# Substitutions in an antibody Fv against a PucR helix-turn-helix domain

The binder covers a largely helical surface, with adjoining loops, on a PucR C-terminal helix-turn-helix domain-containing protein from Clostridium. Aromatic side chains lie among charged and polar ones there. All structures and outcomes here come from computer prediction, not laboratory measurement.

Target: MLLQSNSYALTQDELTNILSQSVSSKELLNFSKKIIEPIKNYDKENHSELYHTLESYIFYDGNYKKVAEDLFQHENTIRYRIKKIKSILHMEDSNIKFIESTSIALRVLGLLNSN

Starting Fv: VH: QVQLQQSDAELVKPGASVKISCKASGYKKSVATAHWVKQKPEQGLEWIGYIFPFFNFMKYNEKFKGKATLTADKSSSTAYMQLNSLTSEDSAVYFCKMSLADYWGQGTTLTVSS VL: DIVMTQSQKFMSTSLGNRVSVTCKASQNIGYGIAWFQQKPGQSPKTLIYSGDTRASGVPDRFTGSGSGTDFTLTINNVQSEDLAEYFCQQLYSSPYTFGGGTKLEIK

Predicted starting complex, target first:
Amino acid sequence: MLLQSNSYALTQDELTNILSQSVSSKELLNFSKKIIEPIKNYDKENHSELYHTLESYIFYDGNYKKVAEDLFQHENTIRYRIKKIKSILHMEDSNIKFIESTSIALRVLGLLNSN
Amino acid sequence: QVQLQQSDAELVKPGASVKISCKASGYKKSVATAHWVKQKPEQGLEWIGYIFPFFNFMKYNEKFKGKATLTADKSSSTAYMQLNSLTSEDSAVYFCKMSLADYWGQGTTLTVSS
Amino acid sequence: DIVMTQSQKFMSTSLGNRVSVTCKASQNIGYGIAWFQQKPGQSPKTLIYSGDTRASGVPDRFTGSGSGTDFTLTINNVQSEDLAEYFCQQLYSSPYTFGGGTKLEIK
């Protein structure tokens, strides 16, 4: 019963490897910073945890229960924080744009920390 | 069954550095967040920081910036904490904790003596 | 930093009694609290997270309550194995600070 694993096709490690070959692109780096820096700035100004919530949310495939467990927070708090991040990024109306943009940005910036 | 195994106790001299490990076993997925906590004898607990290995992001308690460096090896499910420029104030038990497991490592006792 | 205050350092009770361990946050943290049990020479054990959610394997005589700034861990029908120190921790905003602990003694 191998059909579902093959439909996923790319592992998270494979995507990260592809991005690592492209991370020297100024355009990709600039895009990633434009997505992530507003979130980090909000956290700094408001003493909040939106960035950590976003990391967990993307890692757990949008599963609010697992994010709540990871952060030791109520599910409603997680929902509020994700809604706030979408508002900051002006992505309230497109969940797929939100997921794609933030996932790519997090991985790209993570590669820079390794280097 | 998830287990967190920390490296053995360390006895070191002031000014030295030490690297404490925390290995997760029995975990089916990558480790999400690994936290580190300091406990001095008969004292409370202090949060040192966390690392999110998948995104290679670290956040530190300001008190421990420059003292602690958090790293991880995703392929071995192991988190590390290096403590630098050790003084007697760094003598403590250090715990790792991984978020979804609700498990704490057994602790690593660090003794810094002249 | 958010200060977590456990005003009672020590509490004494008898088997079968109900005890309440309190923790006060210096600001509103919603439900962002966890409770830990630590016996001498052992690692902490998670009892409650998200304010009122019991961790796996924790007896239902342990309950968490409160939100905002005032939180309570209640131990019903205290057993001899409940002799321990109890800590709260906020996970709402880093640094994720702990309370000073409350040592429960059983007569």

Binder residues carry H: (heavy chain) or L: (light chain), and target residues have no prefix. Numbering is sequential along each chain. Each trial modifies the current lead, initially the starting Fv, and is compared with it.

## Trial 1: H:N56D

H:N56 rests on G110 and hydrogen-bonds with G110, N113 and S114. What does aspartate do here?

Result: Predicted affinity falls sharply, and no reliable pose emerges. Aspartate adds charge and cannot donate a hydrogen bond to the G110 backbone, a likely cause.

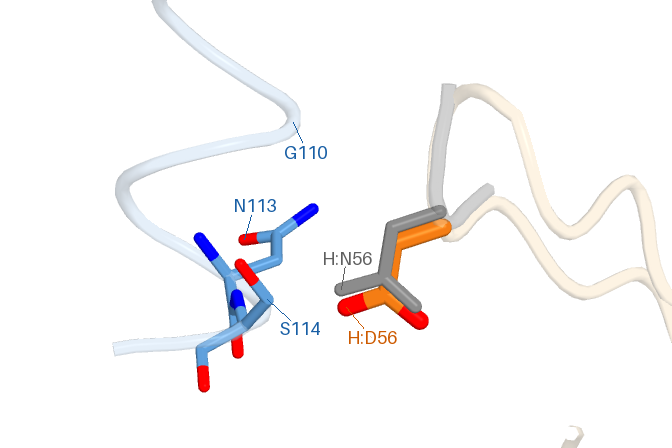
H:N56D near G110, N113 and S114, with the old side chain gray, the new one orange and target residues blue. Here and below, any dashes link polar atoms that lie close in one sampled model; the text follows the consensus of the predictions, so the two can differ.

## Trial 2: H:D102Y

H:D102 only grazes F72. How does tyrosine compare?

Result: The prediction is essentially unchanged, so the lead stays. Tyrosine finds no consistent target contact, suggesting a peripheral position.

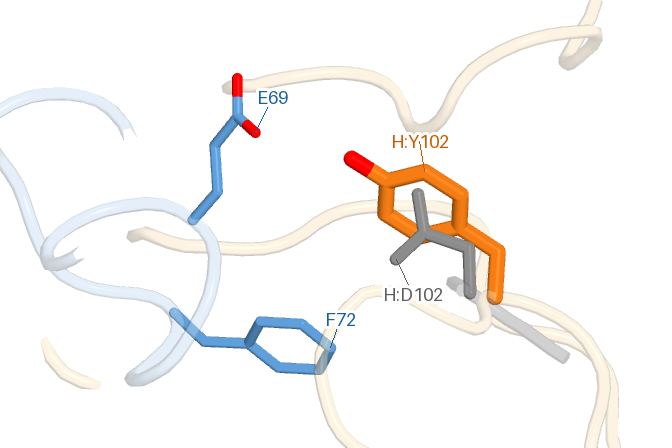
H:D102Y with E69 and F72.

## Trial 3: H:F54Y

H:F54 lies against Q12, F59 and R107. What follows from adding a hydroxyl?

Result: The substitution is favored by the calculation and joins the lead. Tyrosine keeps the F59 contact and hydrogen-bonds to R107, so it may suit this partly polar edge. Nearby, H:T33 replaces H:Y50 as a hydrogen-bond partner of H52.

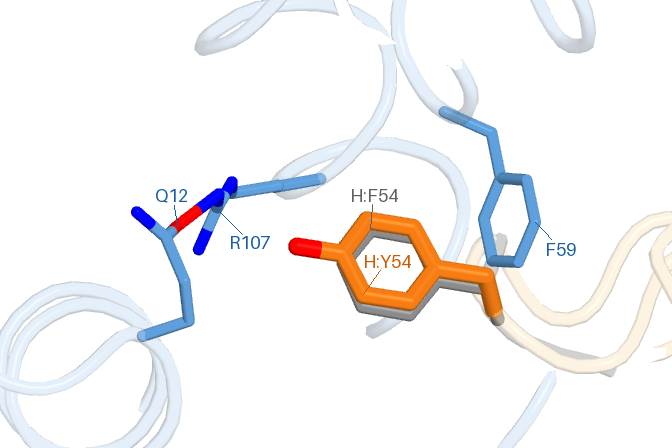
H:F54Y with Q12, F59 and R107.

## Trial 4: H:F55Q

H:F55 nestles among E55, I58, L106 and R107. How does glutamine fare?

Result: It is predicted to destabilize the complex greatly, leaving no dependable pose. A flexible amide probably cannot replace a ring against the nonpolar I58 and L106.

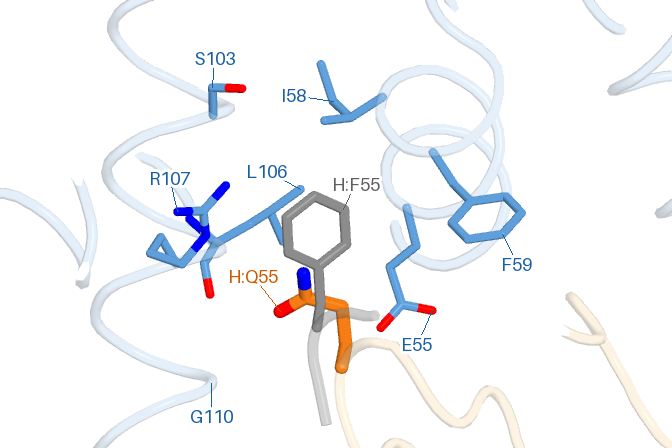
H:F55Q with E55, I58, L106 and R107.

## Trial 5: H:F52S

H:F52 spans E55, S56 and F59. What happens with serine?

Result: The variant comes out far behind in the prediction, with its placement uncertain. Removing the ring likely leaves a gap against the helix.

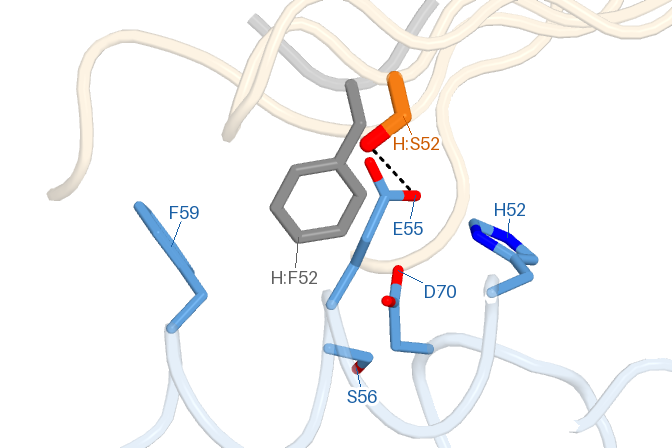
H:F52S with H52, E55, S56 and F59.

## Trial 6: H:T33L

H:T33 touches H52 and hydrogen-bonds to both H52 and D70. How does leucine compare?

Result: Leucine is strongly disfavored by the calculation, which settles on no trustworthy pose. It is bulkier and lacks the hydroxyl, and either difference could upset this polar site.

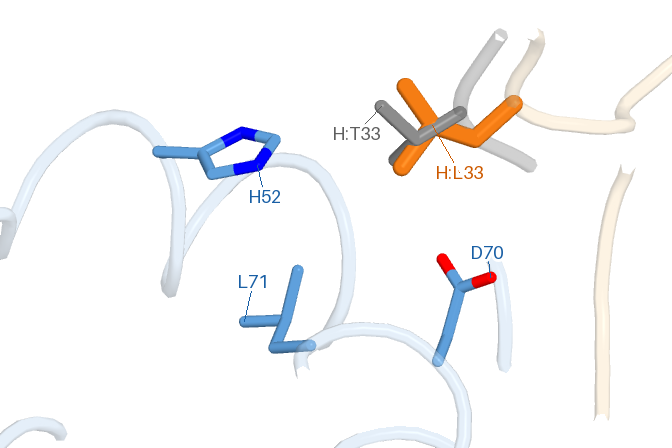
H:T33L with H52, D70 and L71.

## Trial 7: H:N56S/H:S99E

H:N56 bonds with G110, N113 and S114, while H:S99 contacts and hydrogen-bonds to D70. What do serine and glutamate do together?

Result: Predicted affinity falls. H:S56 still meets G110 and N113 but loses the hydrogen bonds to G110 and S114. H:E99 bonds to Y60 instead of D70. Lost bonds or repulsion from D70 could be responsible, and the two effects cannot be separated.

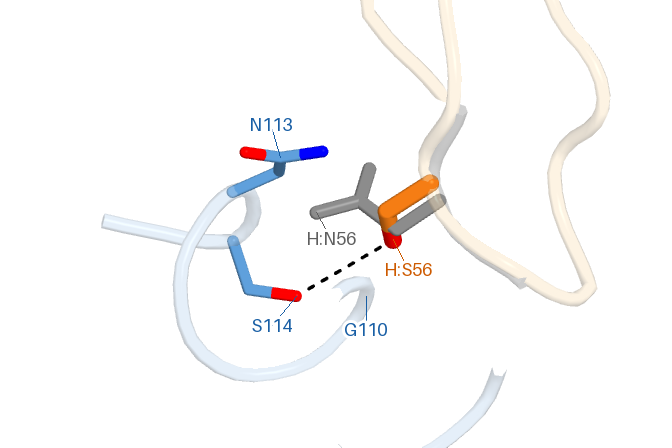
H:N56S with G110, N113 and S114.

## Trial 8: H:L100I

H:L100 makes only glancing contact with Y60 and E69. What does its isomer do?

Result: Isoleucine comes out ahead in the prediction and is carried forward. It merely brushes Y60, and H:S99 loses its bond to D70, so the contacts do not explain the gain.

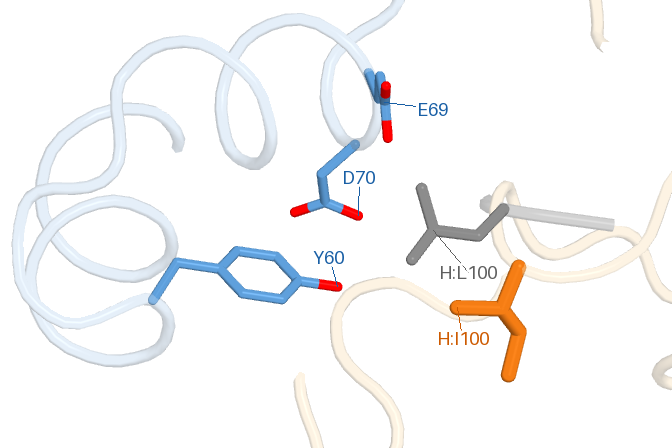
H:L100I with Y60, E69 and D70.

## Trial 9: H:A32P

H:A32 sits against F59 and Y60. How does proline fare there?

Result: Predicted affinity drops steeply. Proline hardly reaches either ring, and neighboring H:T33 loses its bond to H52 and its backbone bond to D70. The constrained backbone probably displaces the loop.

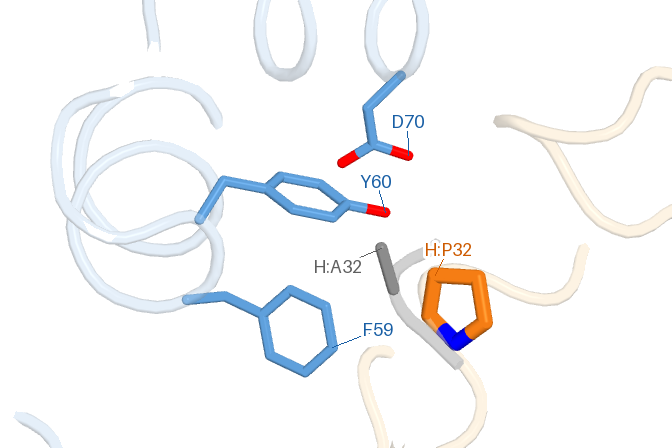
H:A32P with F59, Y60 and D70.

## Trial 10: H:Y54V/H:F55K

H:Y54 contacts F59 and bonds to R107, while H:F55 lies among E55, I58, L106 and R107. What happens when valine and lysine replace these rings?

Result: The pair is heavily disfavored by the calculation and yields no credible pose. Given trial 4, losing H:F55 may be enough, especially with a positive charge placed near R107. Valine's share is unknown.

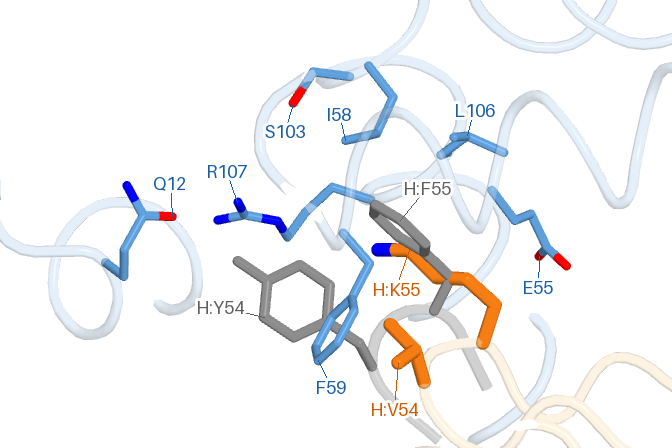
H:Y54V/H:F55K with Q12, E55, I58, F59, L106 and R107.

## Trial 11: H:S30P/H:F57S

H:S30 skims F59, and H:F57 leans on Y51 and E55. What do proline and serine bring?

Result: Together they are predicted to stabilize the complex, and both enter the lead. H:P30 settles against F59, while H:S57 gives up the ring contacts and hydrogen-bonds to E55. H:Y50 and H:F52 also regain contacts with H52. Better nonpolar contact or a polar partner for E55 may help, but neither substitution is tested alone.

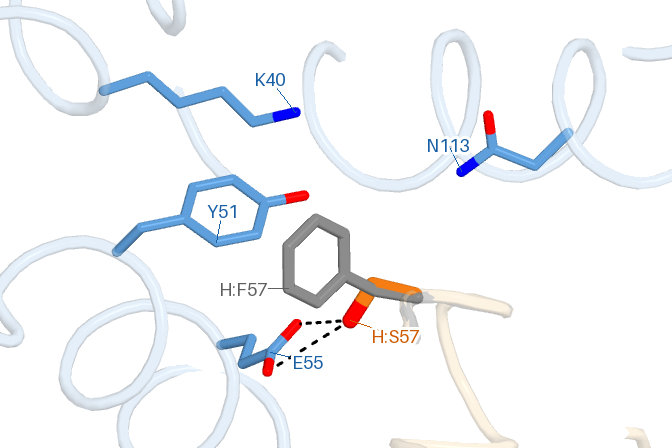
H:F57S with K40, Y51, E55 and N113.

## Trial 12: H:A32F

H:A32 still rests on F59 and Y60. How does a third aromatic ring compare?

Result: Phenylalanine comes out far behind in the prediction. It contacts both rings, but H:T33 loses the same bonds as with proline. This site seems to require a small residue that leaves its neighbor undisturbed.

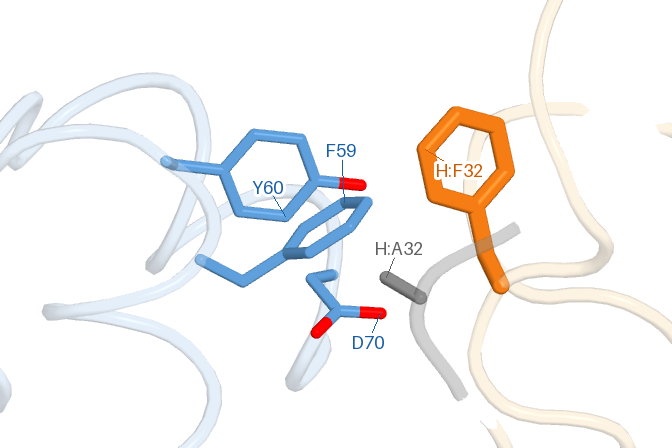
H:A32F with F59, Y60 and D70.

## Trial 13: H:S99T

H:S99 now lies against F72. What does an extra methyl group do?

Result: Predicted affinity holds about level, and serine stays. Threonine reaches E69 and D70 as well as F72, so added contact need not bring a gain.

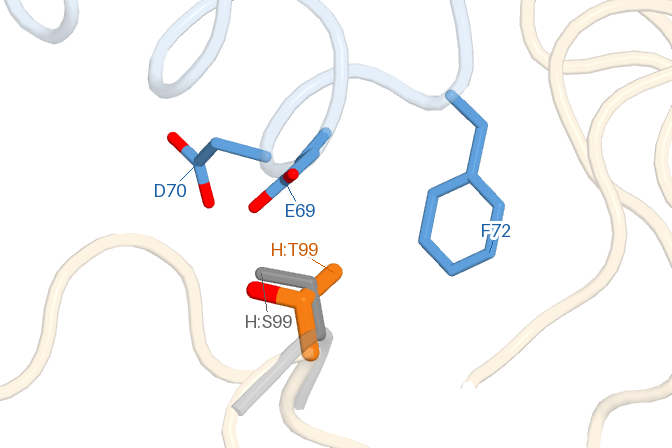
H:S99T with E69, D70 and F72.

## Trial 14: H:Y54S

H:Y54 now hydrogen-bonds to Q12 and R107 and contacts F59. How does serine fare?

Result: The calculation finds little difference, and the lead keeps tyrosine. Serine retains the F59 contact without either bond, while H:N56 gains a bond to the N113 backbone. Despite trial 3, neither the ring nor its bonds appear essential in this lead.

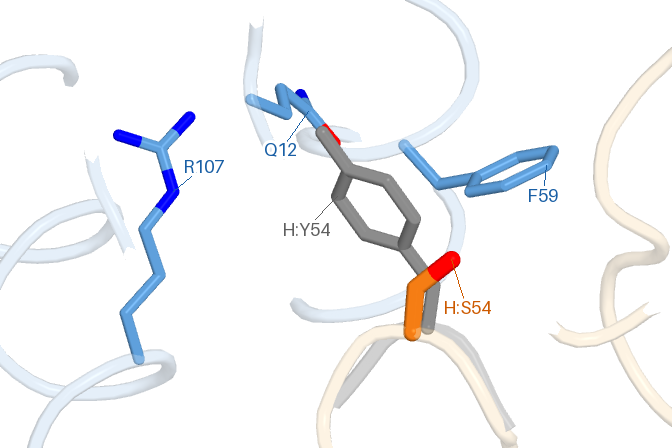
H:Y54S with Q12, F59 and R107.

## Trial 15: L:S50L/L:Y92V

L:S50 touches Q73 and H74 and hydrogen-bonds to their backbone. L:Y92 has only faint contact with E49, Q73 and R81. What do two aliphatic replacements do?

Result: The pair is disfavored by the calculation. L:L50 covers F72, Q73 and H74 but forms neither bond, L:V92 remains marginal, and H:T33 loses bonds to H52 and D70. The missing serine hydroxyl is a plausible cause, though it is not isolated.

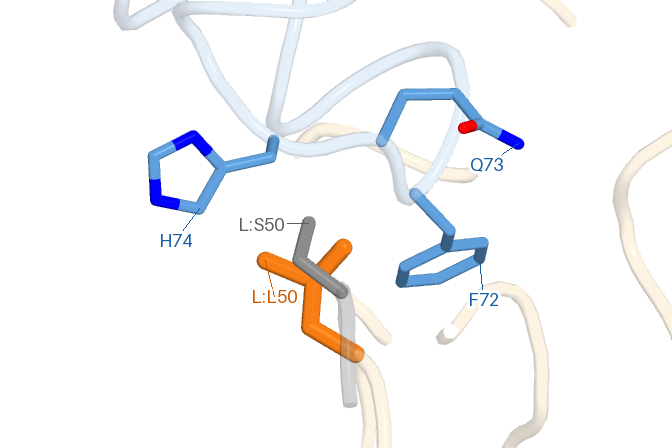
L:S50L with F72, Q73 and H74.

## Trial 16: H:F52W/H:K97I

H:F52 covers H52, E55, S56 and F59, and H:K97 lies against F72. How do tryptophan and isoleucine compare?

Result: They are predicted to destabilize the complex severely. H:W52 keeps the same partners, but H:I97 has no consistent target contact. H:A32 also loses Y60, and H:T33 loses H52. Crowding by tryptophan, the loss of lysine's reach, or both may be responsible.

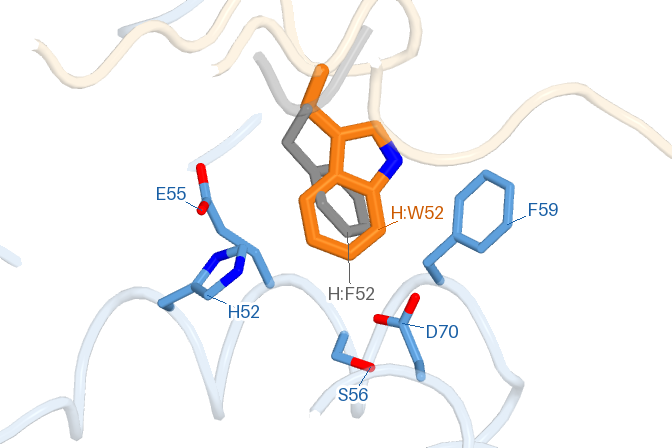
H:F52W with H52, E55, S56, F59 and D70.

## The resulting design

The best design overall carries H:S30P/H:F54Y/H:F57S/H:L100I. It comes out far ahead of the starting Fv in the prediction, with a confidently modelled interface.

Final Fv: VH: QVQLQQSDAELVKPGASVKISCKASGYKKPVATAHWVKQKPEQGLEWIGYIFPYFNSMKYNEKFKGKATLTADKSSSTAYMQLNSLTSEDSAVYFCKMSIADYWGQGTTLTVSS VL: DIVMTQSQKFMSTSLGNRVSVTCKASQNIGYGIAWFQQKPGQSPKTLIYSGDTRASGVPDRFTGSGSGTDFTLTINNVQSEDLAEYFCQQLYSSPYTFGGGTKLEIK

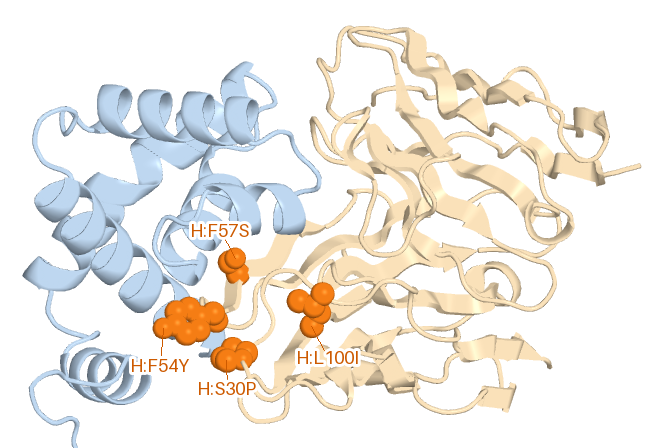
The whole final complex, with the target pale blue, the binder pale orange and side chains that differ from the start as orange spheres.

## What this target wants from a binder

The predictions favor phenylalanine at H:52, across the helix from H52 to F59, and at H:55, against I58 and L106. They also favor a small alanine at H:32 beside F59 and Y60, threonine at H:33 to bond with H52 and D70, and asparagine at H:56 for G110, N113 and S114.

Around these anchors, they favor H:P30 and H:S57 as a pair, and isoleucine over leucine at H:100. Tyrosine is preferred to phenylalanine at H:54, though serine does about as well as tyrosine in the final lead. H:99 tolerates threonine and H:102 tolerates tyrosine.

The modelled interface also pairs E49 with H:K59 and L:Y96, and surrounds the loop from F72 to H74 with H:K97, L:Y49, L:S50 and L:L91. These positions are untested or changed only in pairs, so their individual importance is less certain.

The calculations argue against small or polar replacements for the anchoring rings, bulk or proline at H:32, leucine at H:33 and aspartate at H:56. Several disfavored variants break the bonds made by H:T33, so added contact elsewhere appears a poor trade for them.